Antibody Fv design against a bacterial PIN domain-containing protein

A helical leucine, offering both its side chain and its backbone to a partner, marked the site on this bacterial PIN domain-containing protein. Other aliphatic residues lay beside it, ringed by acidic side chains and a few basic ones. All structures and binding outcomes described here were predicted by computation, not measured.

Target sequence: MSKFVVDASAFLAYLRDEQGADIVENALINGCYISIINWVEVLSKIVDLGENPEEIIQKLKNEGILGNILIIIDCNEEDAITIALLRALTKSVGLSLGDRACLALGKRLNIPVLTADKIWSSLSVGVAITVIR

Starting Fv: VH: EVQLVQSGAEVKKPGSSVKVSCKASGGIYRNPRISWVRQAPGQGLEWMGAIDTYTKLANYAQKFQGRVTITADESTSTAYMELSSLRSEDTAVYYCARGGILLGSLSYWGQGTLVTVSS VL: NFMLTQPHSVSESPGKTVTISCTRSSGDIGGKSVQWYQQRPGSAPTTVIYENNKRPSGVPDRFSGSIDSSSNSASLTISGLKTEDEADYYCQSYTSSDPYLIFGGGTKLTVL

Computed backbone of the complex, before any changes:
């Protein structure tokens, strides 16, 4: 069973019960990773929605999600180089720093990436990409 | 495809109770919140309460506090709403609906259960 | 808690545009997200807008949502009206992180 690196869009789709949430849950059951950079994006959206991020974090830990089936991975110097190099390859579609951090983690771990952003399906960047919707 | 399937219509006498079930089908039941919303004939939607299906903690609208009990059974992917001390004003269609972990929005709705309270 | 006020009914001709308002009585309309549901007679509600302006998959792009801080209101706009759009429409928001959901009173849309 393949593990996935999830970006913020995929994990938020799961948390919001959006289309594709079932695909993300199936991936989580088999184990997922998320870059710390994408985790910041998830927490930022939680704040934007008027929710308390510390309470949501505790809930996710209590439910056996965070720290169990979803593991946060720190961004390191190897990732920084990969993120910078990906800028040229992804400039035409305008991927953010966070998007490139997700791809860089997938490349470092040799693990496919799971996203809700359809634009990613057009990328050829040396890591397999699955779009949830 | 996720579907919420509710128990069938019921006819009840005043003073009795009703228990409506709501079963998730066609998928994994992972949503931590199930809400119950009712609609009296010709009236709007009225939120009754919700349950976090993982923690089993329920909260209720003030109007229904003391009369409504919302529960969930993870092993059967089923949530329940029980309304006691029924009155004719409780005649309504009762919906279950599912929202995500983060949201106060309702993504999927059951088909509704008509409860008729008549003497 | 707050109330959400909608007009009781609105009507408009096919092909035209209608806007349904949802005014929040206290607190900022933008502080919690607003959802919109469509309900046809005899059917369960379905979501047409969530998080103020997002459309679920399968909802036509002629449905749009917006927030107006100056009037403390949300709006559902339906352009290119079709007879199949005739339905009741409800706005909905919530309180706190363990949400207590609040619905507007509903608006009957008639397409003449």
């Amino acid at each position: 069973m393949s593990k996935f690196v999830v970006d913020a869009s995929a994990f938020l789709a799961y948390l919001r019960d959006e289309q594709g949430a079932d695909i993300v849950e199936n991936a989580l059951i088999n184990g997922c990773y998320i870059s710390i950079i994408n985790w910041v994006e998830v927490l930022s959206k939680i704040v934007d929605l008027g929710e308390n991020p510390e309470e949501i974090i505790q809930k996710l830990k209590n439910e056996g999600i965070l720290g169990n089936i979803l593991i946060i991975i720190d961004c390191n110097e190897e990732d920084a180089i990969t993120i910078a190099l990906l800028r040229a390859l992804t400039k035409s579609v305008g991927l953010s720093l966070g998007d490139r951090a997700c791809l860089a983690l997938g490349k470092r771990l040799n693990i496919p990436v799971l996203t809700a952003d359809k634009i990613w399906s057009s990328l050829s960047v040396g890591v397999a990409i699955t779009v949830i919707r | 495809e996720v579907q919420l399937v509710q128990s069938g219509a019921e006819v009840k006498k005043p003073g009795s109770s009703v228990k409506v079930s709501c079963k998730a089908s066609g998928g994994i039941y992972r949503n931590p919140r199930i809400s119950w919303v009712r609609q009296a004939p010709g009236q709007g939607l009225e939120w009754m309460g919700a349950i976090d299906t993982y923690t089993k903690l329920a909260n209720y609208a003030q109007k229904f506090q003391g009369r409504v009990t919302i529960t969930a059974d993870e092993s059967t992917s089923t949530a329940y709403m029980e309304l006691s001390s029924l009155r004719s004003e409780d005649t309504a269609v009762y919906y279950c609906a599912r929202g995500g972990i983060l949201l106060g929005s309702l993504s999927y709705w059951g088909q509704g259960t008509l409860v008729t309270v008549s003497s | 808690n707050f109330m959400l006020t909608q007009p009781h009914s609105v009507s408009e001709s096919p092909g035209k545009t209608v806007t349904i308002s949802c005014t929040r009585s206290s607190g900022d309309i933008g502080g919690k997200s607003v959802q919109w549901y469509q309900q046809r007679p005899g059917s369960a509600p379905t979501t047409v807008i969530y998080e103020n302006n997002k459309r679920p998959s399968g909802v036509p792009d002629r449905f749009s949502g917006s927030i107006d801080s100056s009037s403390n209101s949300a709006s559902l706009t339906i352009s290119g009206l079709k007879t199949e759009d005739e339905a009741d429409y409800y706005c909905q928001s919530y309180t706190s992180s363990d949400p207590y959901l609040i619905f507007g009173g509903g608006t009957k849309l008639t397409v003449l």

Residues are numbered sequentially along each chain, not by an antibody scheme. At the start, heavy-chain Ile101 and Leu102 in CDR-H3 rested against that leucine, target Leu15, and hydrogen-bonded to it backbone to backbone. Heavy-chain Arg98 formed a salt bridge with target Asp17, and light-chain Glu51 paired with target Arg16 and Lys45.

The first variant combined heavy-chain Pro32 to Glu with light-chain Ser96 to Ile and scored far below the starting design. Neither original residue had a stable target contact, and the variant could not be placed reliably, so contacts did not explain the drop.

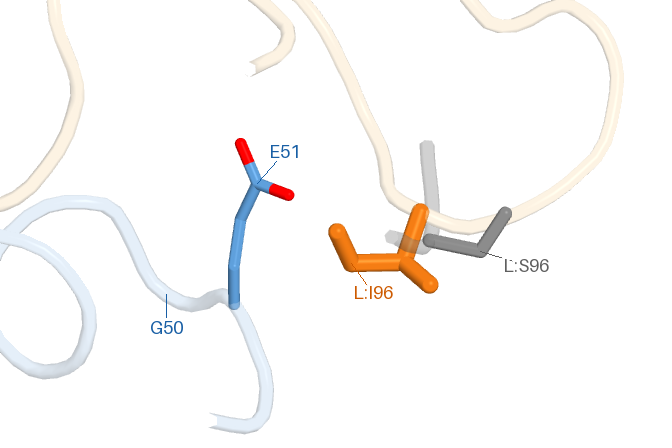
Light-chain Ser96 to Ile near target Gly50 and Glu51, with the old side chain gray, the new one orange and target residues blue. The close-ups each come from a single predicted structure, whose polar contacts are dashed; the text goes by what most predictions agree on, which may be fewer bonds.

With heavy-chain Arg30 to Tyr and Gly99 to Ala, the modelled interface deteriorated sharply. Arg30 had grazed target Tyr14 and Glu25, and Gly99 had grazed target Asp17. No dependable binding arrangement emerged, leaving the cause unclear.

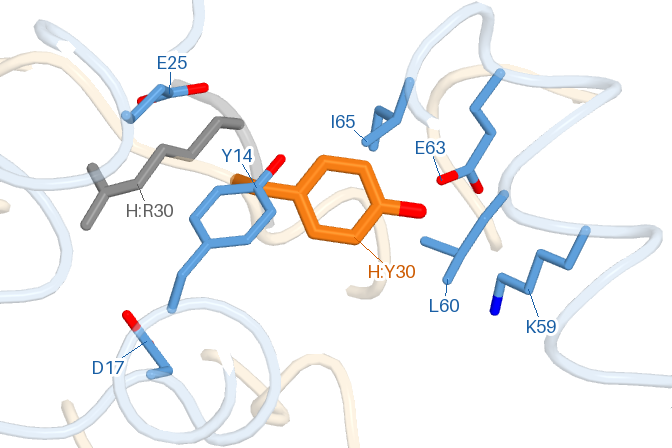
Heavy-chain Arg30 to Tyr, overlaid on the earlier pose, with target Tyr14, Glu25 and Glu63.

Heavy-chain Arg30 to Asn and Tyr54 to Ser together scored below the start. Asn30 made a backbone hydrogen bond to target Glu25. However, Tyr54 in CDR-H2 had lain against target Asn62 and Glu63, whereas serine hardly reached Glu63. The lost aromatic packing may have outweighed the new bond in this setting.

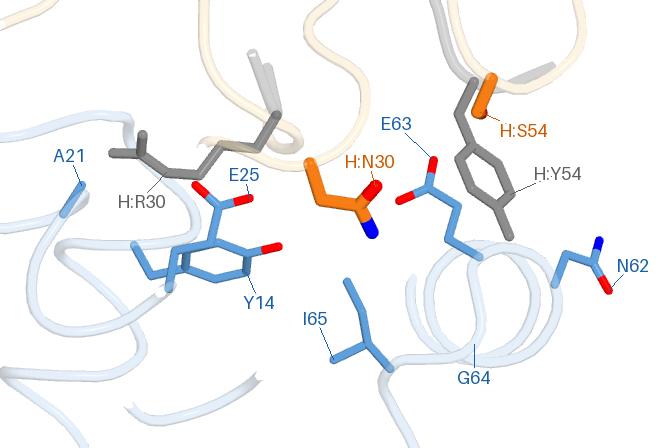
Heavy-chain Arg30 to Asn and Tyr54 to Ser, with target Glu25, Asn62 and Glu63.

Pairing heavy-chain Arg30 to Asn with light-chain Asp98 to Thr put the design far below the start. Asp98 had made no lasting contact and Arg30 only marginal ones. The variant's placement was too uncertain to interpret.

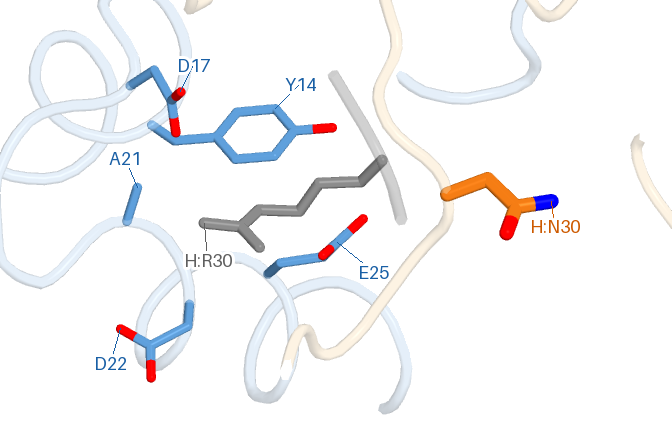
Heavy-chain Arg30 to Asn, overlaid on the earlier pose, near target Tyr14, Asp22 and Glu25.

Heavy-chain Arg30 to Tyr with heavy-chain Arg98 to Tyr also scored far below the start, which remained the running best. The model found no convincing pose. Tyrosine could not reproduce Arg98's salt bridge with target Asp17, and removing positive charges beside an acidic surface was a plausible cost.

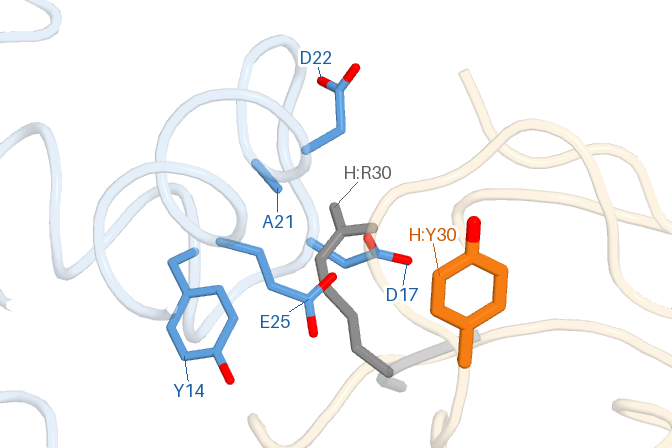
Heavy-chain Arg30 to Tyr, overlaid on the earlier pose, near target Tyr14, Asp17 and Glu25.

With heavy-chain Ile28 to Lys and Pro32 to Tyr, the modelled interface improved, and this variant became the running best. Ile28 had packed against target Glu25 and Ile29, yet neither new CDR-H1 residue held a steady contact. Elsewhere, heavy-chain Asn31 met target Ile65 and light-chain Asp98 paired with target Lys59, while CDR-H3 lost packing against target Lys59 and Ile46. The benefit may have come indirectly from reshaping the loop, and could not be assigned to either mutation.

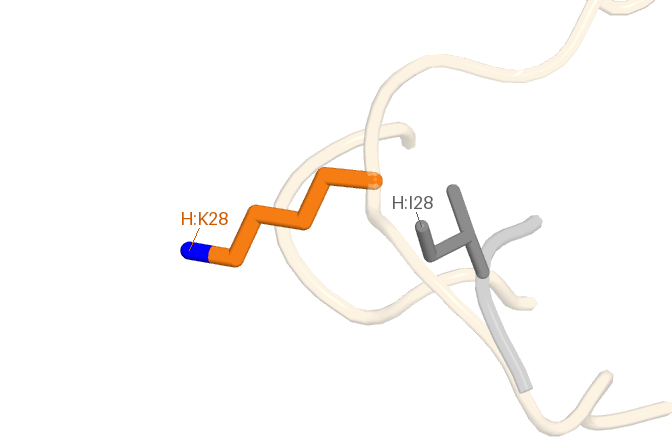
Heavy-chain Ile28 to Lys, with the old binder overlaid on the new pose and no target residue near enough to draw.

Light-chain Asp28 to Ser, Lys32 to Ala and Pro99 to Lys scored above the running best and were carried forward. Position 28 had no stable contact before or after. Lys32 had by then formed a salt bridge with target Glu51, whereas alanine only brushed target Leu49. Lys99 reached from CDR-L3 to pair with target Glu55, an acidic partner that proline had left unused. Heavy-chain Asp52 also paired with target Lys59, and CDR-H3 recovered its packing against Lys59 and Ile46. Relocating a positive charge may have let the Fv sit better.

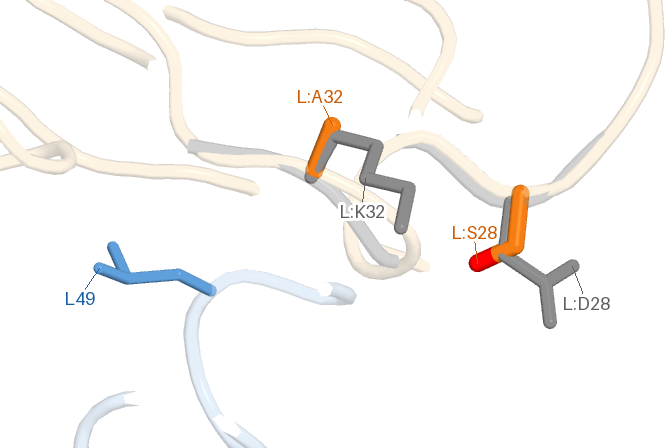
Light-chain Lys32 to Ala and Asp28 to Ser with target Leu49, the old binder overlaid on the new pose.

Light-chain Ala32 to Phe, Tyr50 to Lys and Tyr94 to Val made the modelled interface deteriorate greatly. Phe32 settled against target Gly50. Lys50 replaced tyrosine's packing and hydrogen bond at target Glu18 with a salt bridge, but brought positive charge close to target Arg16. Val94 lost tyrosine's hydrogen bond to the backbone of target Leu49, and light-chain Ser96 lost its bond to the Gly50 backbone. Repulsion and lost bonds probably outweighed the new ion pair.

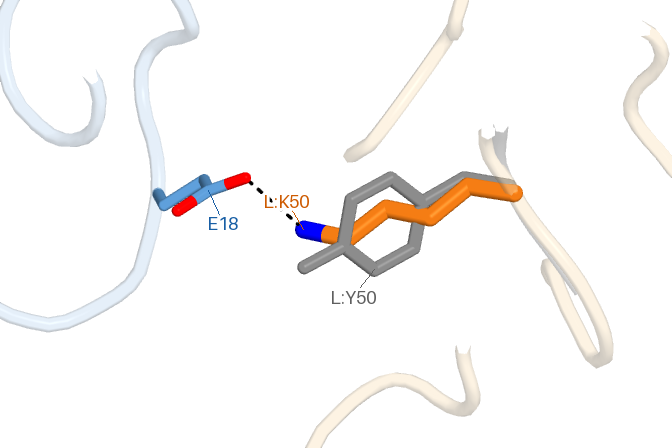
Light-chain Tyr50 to Lys beside target Glu18.

A variant carrying heavy-chain Arg98 to Tyr and Tyr108 to Arg scored below the running best. The positions traded roles at target Asp17: Tyr98 kept only the packing, while Arg108 supplied a salt bridge where tyrosine had packed. Heavy-chain Leu102 gained target Arg16 but lost Leu49. The result suggested that the position from which arginine approached Asp17 mattered.

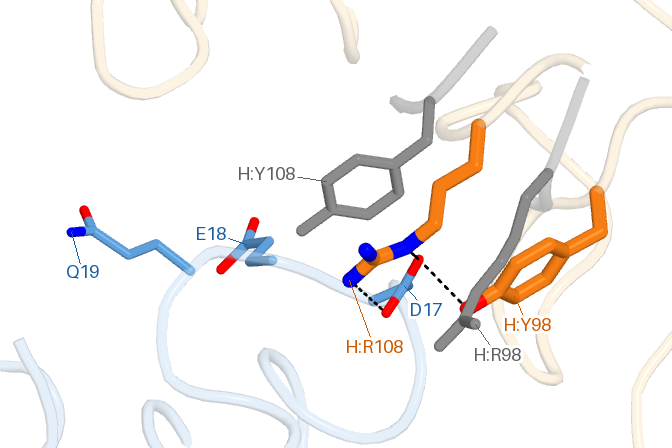
Heavy-chain Tyr108 to Arg and Arg98 to Tyr, with target Asp17, Glu18 and Gln19.

After heavy-chain Asn31 to Asp and light-chain Tyr94 to Leu, the modelled interface deteriorated markedly. Asn31 had hydrogen-bonded to target Tyr14; aspartate instead paired with target Lys59 but pressed against the similarly charged Glu63. Leu94 only skimmed target Glu51, and the bonds from light-chain positions 94 and 96 to the target backbone disappeared again. Leucine, like valine, lacks tyrosine's reach and hydroxyl group.

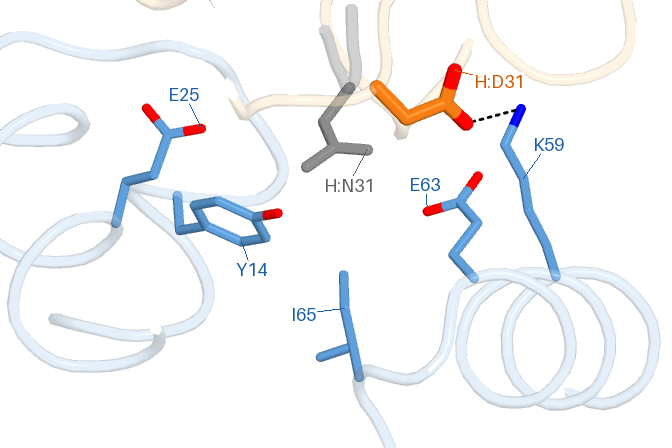
Heavy-chain Asn31 to Asp among target Tyr14, Lys59 and Glu63.

Heavy-chain Tyr54 to Phe, with light-chain Ala32 to Ile and Ser33 to Gly, scored below the running best. Phe54 touched target Asn62 as well as Glu63, and Ile32 packed more fully against target Leu49, while Gly33 gave up serine's faint contact there. Meanwhile, heavy-chain Leu102 left target Ile56, light-chain Tyr50 lost its hydrogen bond to target Glu18, and light-chain Glu51 left Leu49. The added hydrophobic packing seemed to come at the expense of existing contacts.

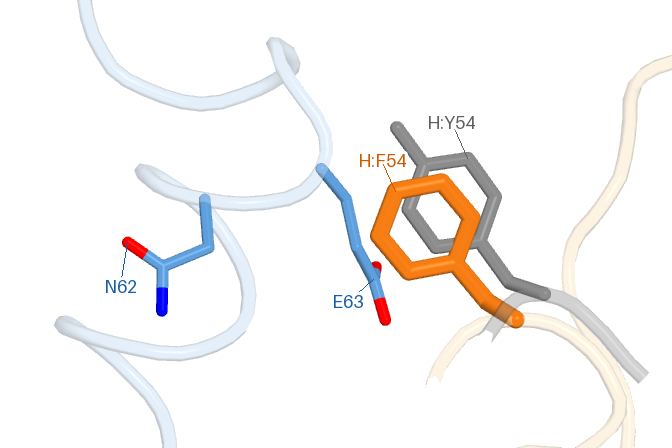
Heavy-chain Tyr54 to Phe beside target Asn62 and Glu63.

Heavy-chain Arg30 to Ser and Tyr54 to Ser scored far above the running best and were kept. Arg30 had no persistent contact at this stage, whereas Ser30 hydrogen-bonded to target Glu25 through backbone and side chain. Ser54 gave up tyrosine's packing, only grazing target Lys59 and Glu63. Heavy-chain Lys28, previously idle, now lay against target Tyr14 and formed a salt bridge with Asp17. Smaller side chains may have let CDR-H1 settle onto this acidic patch. Ser54 had earlier accompanied a decline alongside Asn30, but the background also differed, so neither serine could take sole credit.

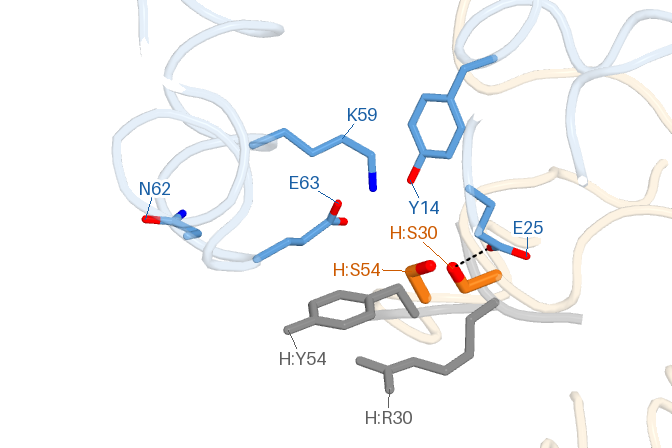
Heavy-chain Arg30 to Ser and Tyr54 to Ser, with target Tyr14, Glu25, Lys59 and Glu63.

Combining heavy-chain Asp52 to Glu with light-chain Ala32 to Arg and Lys54 to His caused a large deterioration in the modelled interface. Glu52 kept the salt bridge to target Lys59 without aspartate's closeness to Glu63, His54 ended a like-charge approach to target Arg16 and Lys45, and Arg32 reached target Gly50. These apparently favorable local changes did not explain the result. The cost may have lain in CDR-H1, where heavy-chain Lys28 lost its salt bridge to target Asp17 and heavy-chain Asn31 its hydrogen bond to Lys59.

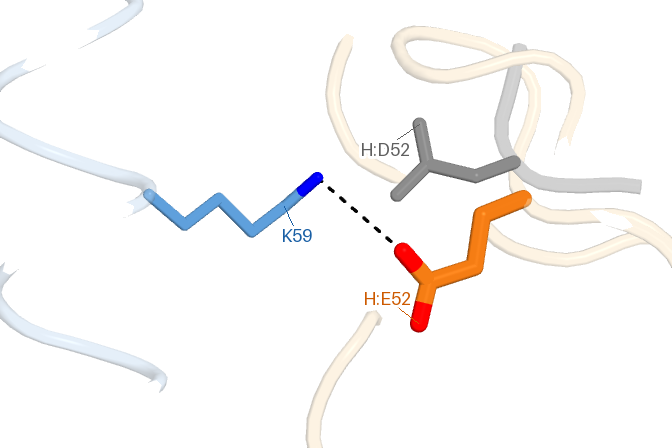
Heavy-chain Asp52 to Glu beside target Lys59.

Heavy-chain Ile101 to Tyr and Tyr108 to His, plus light-chain Lys99 to Arg, scored far below the running best. Tyr101 retained isoleucine's contacts and added packing and hydrogen bonds at target Leu60 and Glu63. His108 turned a glancing contact with target Asp17 into a hydrogen bond, and Arg99 paired with target Glu51 instead of Glu55. Heavy-chain Lys28, however, came away from target Tyr14 and Asp17, a loss the additions apparently could not offset.

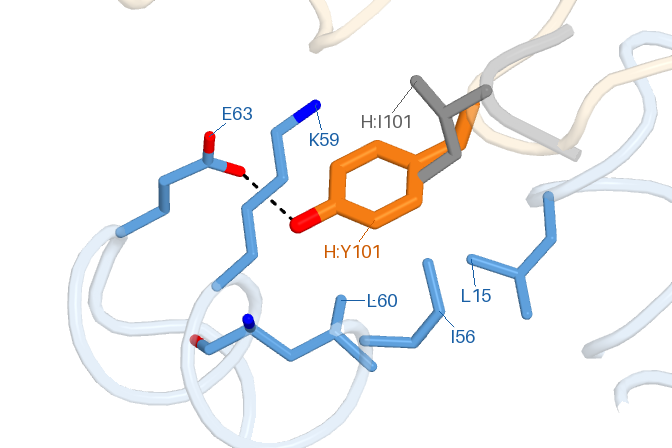
Heavy-chain Ile101 to Tyr among target Leu15, Lys59, Leu60 and Glu63.

With heavy-chain Asp52 to Gln and light-chain Glu51 to Trp, the modelled interface deteriorated steeply. Neutral Gln52 scarcely touched target Lys59, aspartate's former salt-bridge partner. Trp51 covered target Leu12, Arg16, Lys45 and Leu49 but could not replace glutamate's charge pairing with Arg16 and Lys45. The pose shifted, and heavy-chain Lys28 again lost target Tyr14 and Asp17. The target's basic residues appeared to prefer acidic partners.

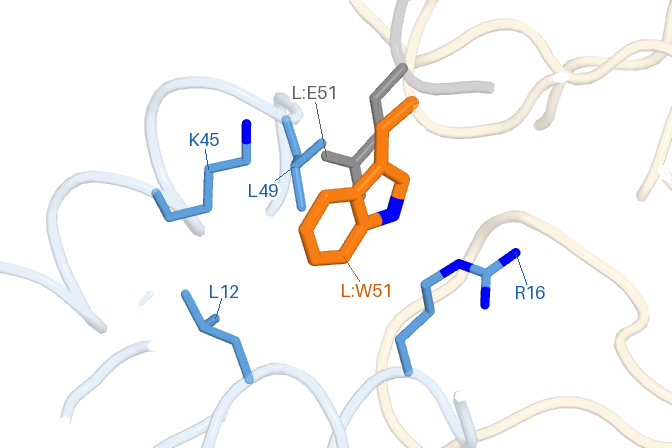
Light-chain Glu51 to Trp with target Leu12, Arg16, Lys45 and Leu49.

Returning heavy-chain Lys28 to Ile, together with heavy-chain Tyr29 to Phe, scored far below the running best. Lysine had stretched along target Tyr14, Asp17, Ala21, Asp22 and Glu25. The shorter, uncharged isoleucine instead touched target Ile29 and made a backbone hydrogen bond to Glu25. Phe29 kept its backbone bond to Glu25 and added packing there and at Ile29, but heavy-chain Ser30 and Asn31 lost hydrogen bonds. This supported a role for Lys28 without isolating it.

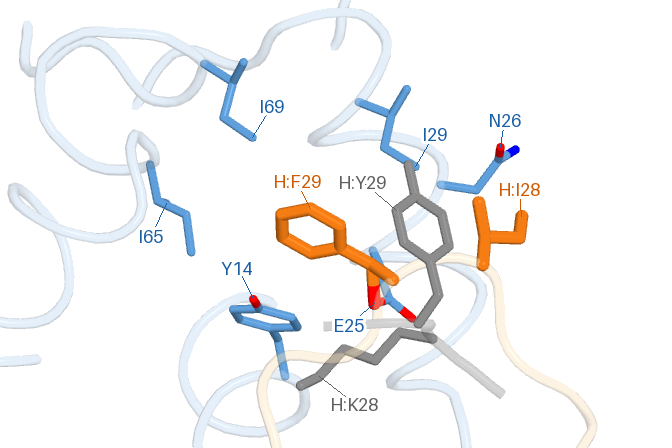
Heavy-chain Lys28 to Ile and Tyr29 to Phe near target Tyr14, Glu25 and Ile29, the old binder overlaid on the new pose.

Heavy-chain Ile101 to Ala and Leu102 to Trp made the modelled interface deteriorate severely. Both positions lost their backbone hydrogen bonds to target Leu15. Alanine barely reached Leu15 and Lys59, while tryptophan gained target Lys59 and Leu60 but abandoned leucine's contacts with Ile46 and Leu49. The salt bridge from heavy-chain Lys28 also broke. Redistributing bulk probably unseated the tip of CDR-H3.

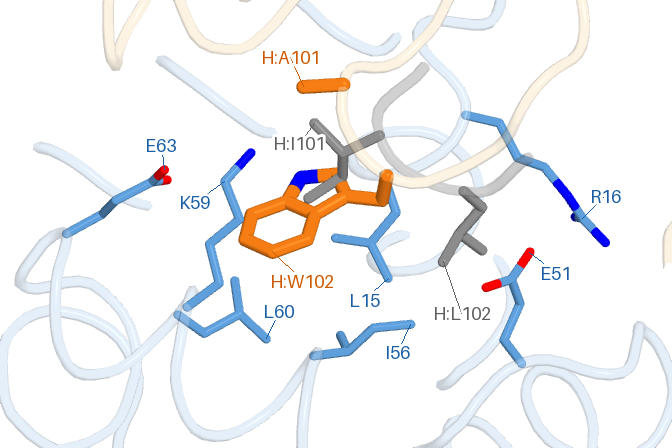
Heavy-chain Leu102 to Trp and Ile101 to Ala among target Leu15, Ile56, Lys59 and Leu60.

The best design overall carried heavy-chain Ile28 to Lys, Arg30 to Ser, Pro32 to Tyr and Tyr54 to Ser, with light-chain Asp28 to Ser, Lys32 to Ala and Pro99 to Lys. It scored far above the start, and its interface was predicted with confidence.

Final Fv: VH: EVQLVQSGAEVKKPGSSVKVSCKASGGKYSNYRISWVRQAPGQGLEWMGAIDTSTKLANYAQKFQGRVTITADESTSTAYMELSSLRSEDTAVYYCARGGILLGSLSYWGQGTLVTVSS VL: NFMLTQPHSVSESPGKTVTISCTRSSGSIGGASVQWYQQRPGSAPTTVIYENNKRPSGVPDRFSGSIDSSSNSASLTISGLKTEDEADYYCQSYTSSDKYLIFGGGTKLTVL

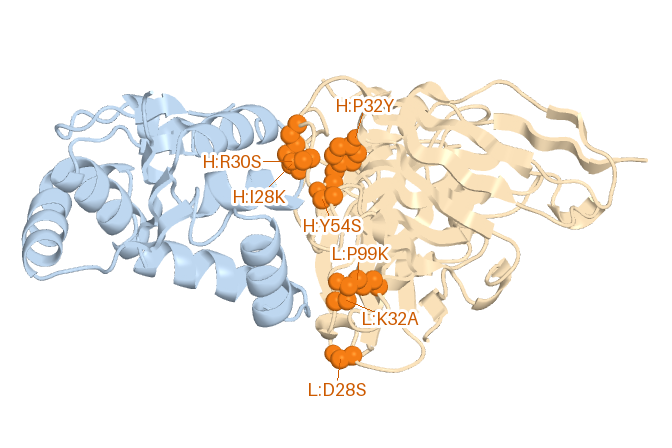
The final complex, with the target pale blue, the binder pale orange and side chains that differ from the start as orange spheres.

Because mutations came in groups, preferences at single positions remained inferences. At the center, the predictions favored medium-sized aliphatic residues at heavy-chain 101 and 102, with their backbones bonded to target Leu15 and Leu102 against target Ile46, Leu49 and Ile56. In CDR-H1 they favored lysine at 28 reaching target Asp17, a small hydrogen-bonding serine at 30 for target Glu25, and neutral asparagine at 31 between target Tyr14, Lys59 and Glu63.

Around that center, the predictions favored complementary charges: heavy-chain Arg98 for target Asp17, heavy-chain Asp52 for target Lys59, light-chain Glu51 for target Arg16 and Lys45, and light-chain Lys99 for target Glu55. They also favored light-chain tyrosines at 50 and 94, bonding to target Glu18 and the Leu49 backbone, and, in the final setting, small residues at light-chain 32 and heavy-chain 54. The changes to avoid were aromatic bulk at the CDR-H3 tip, neutral replacements for the final salt bridges, and any local gain that pulled heavy-chain Lys28 away from target Asp17.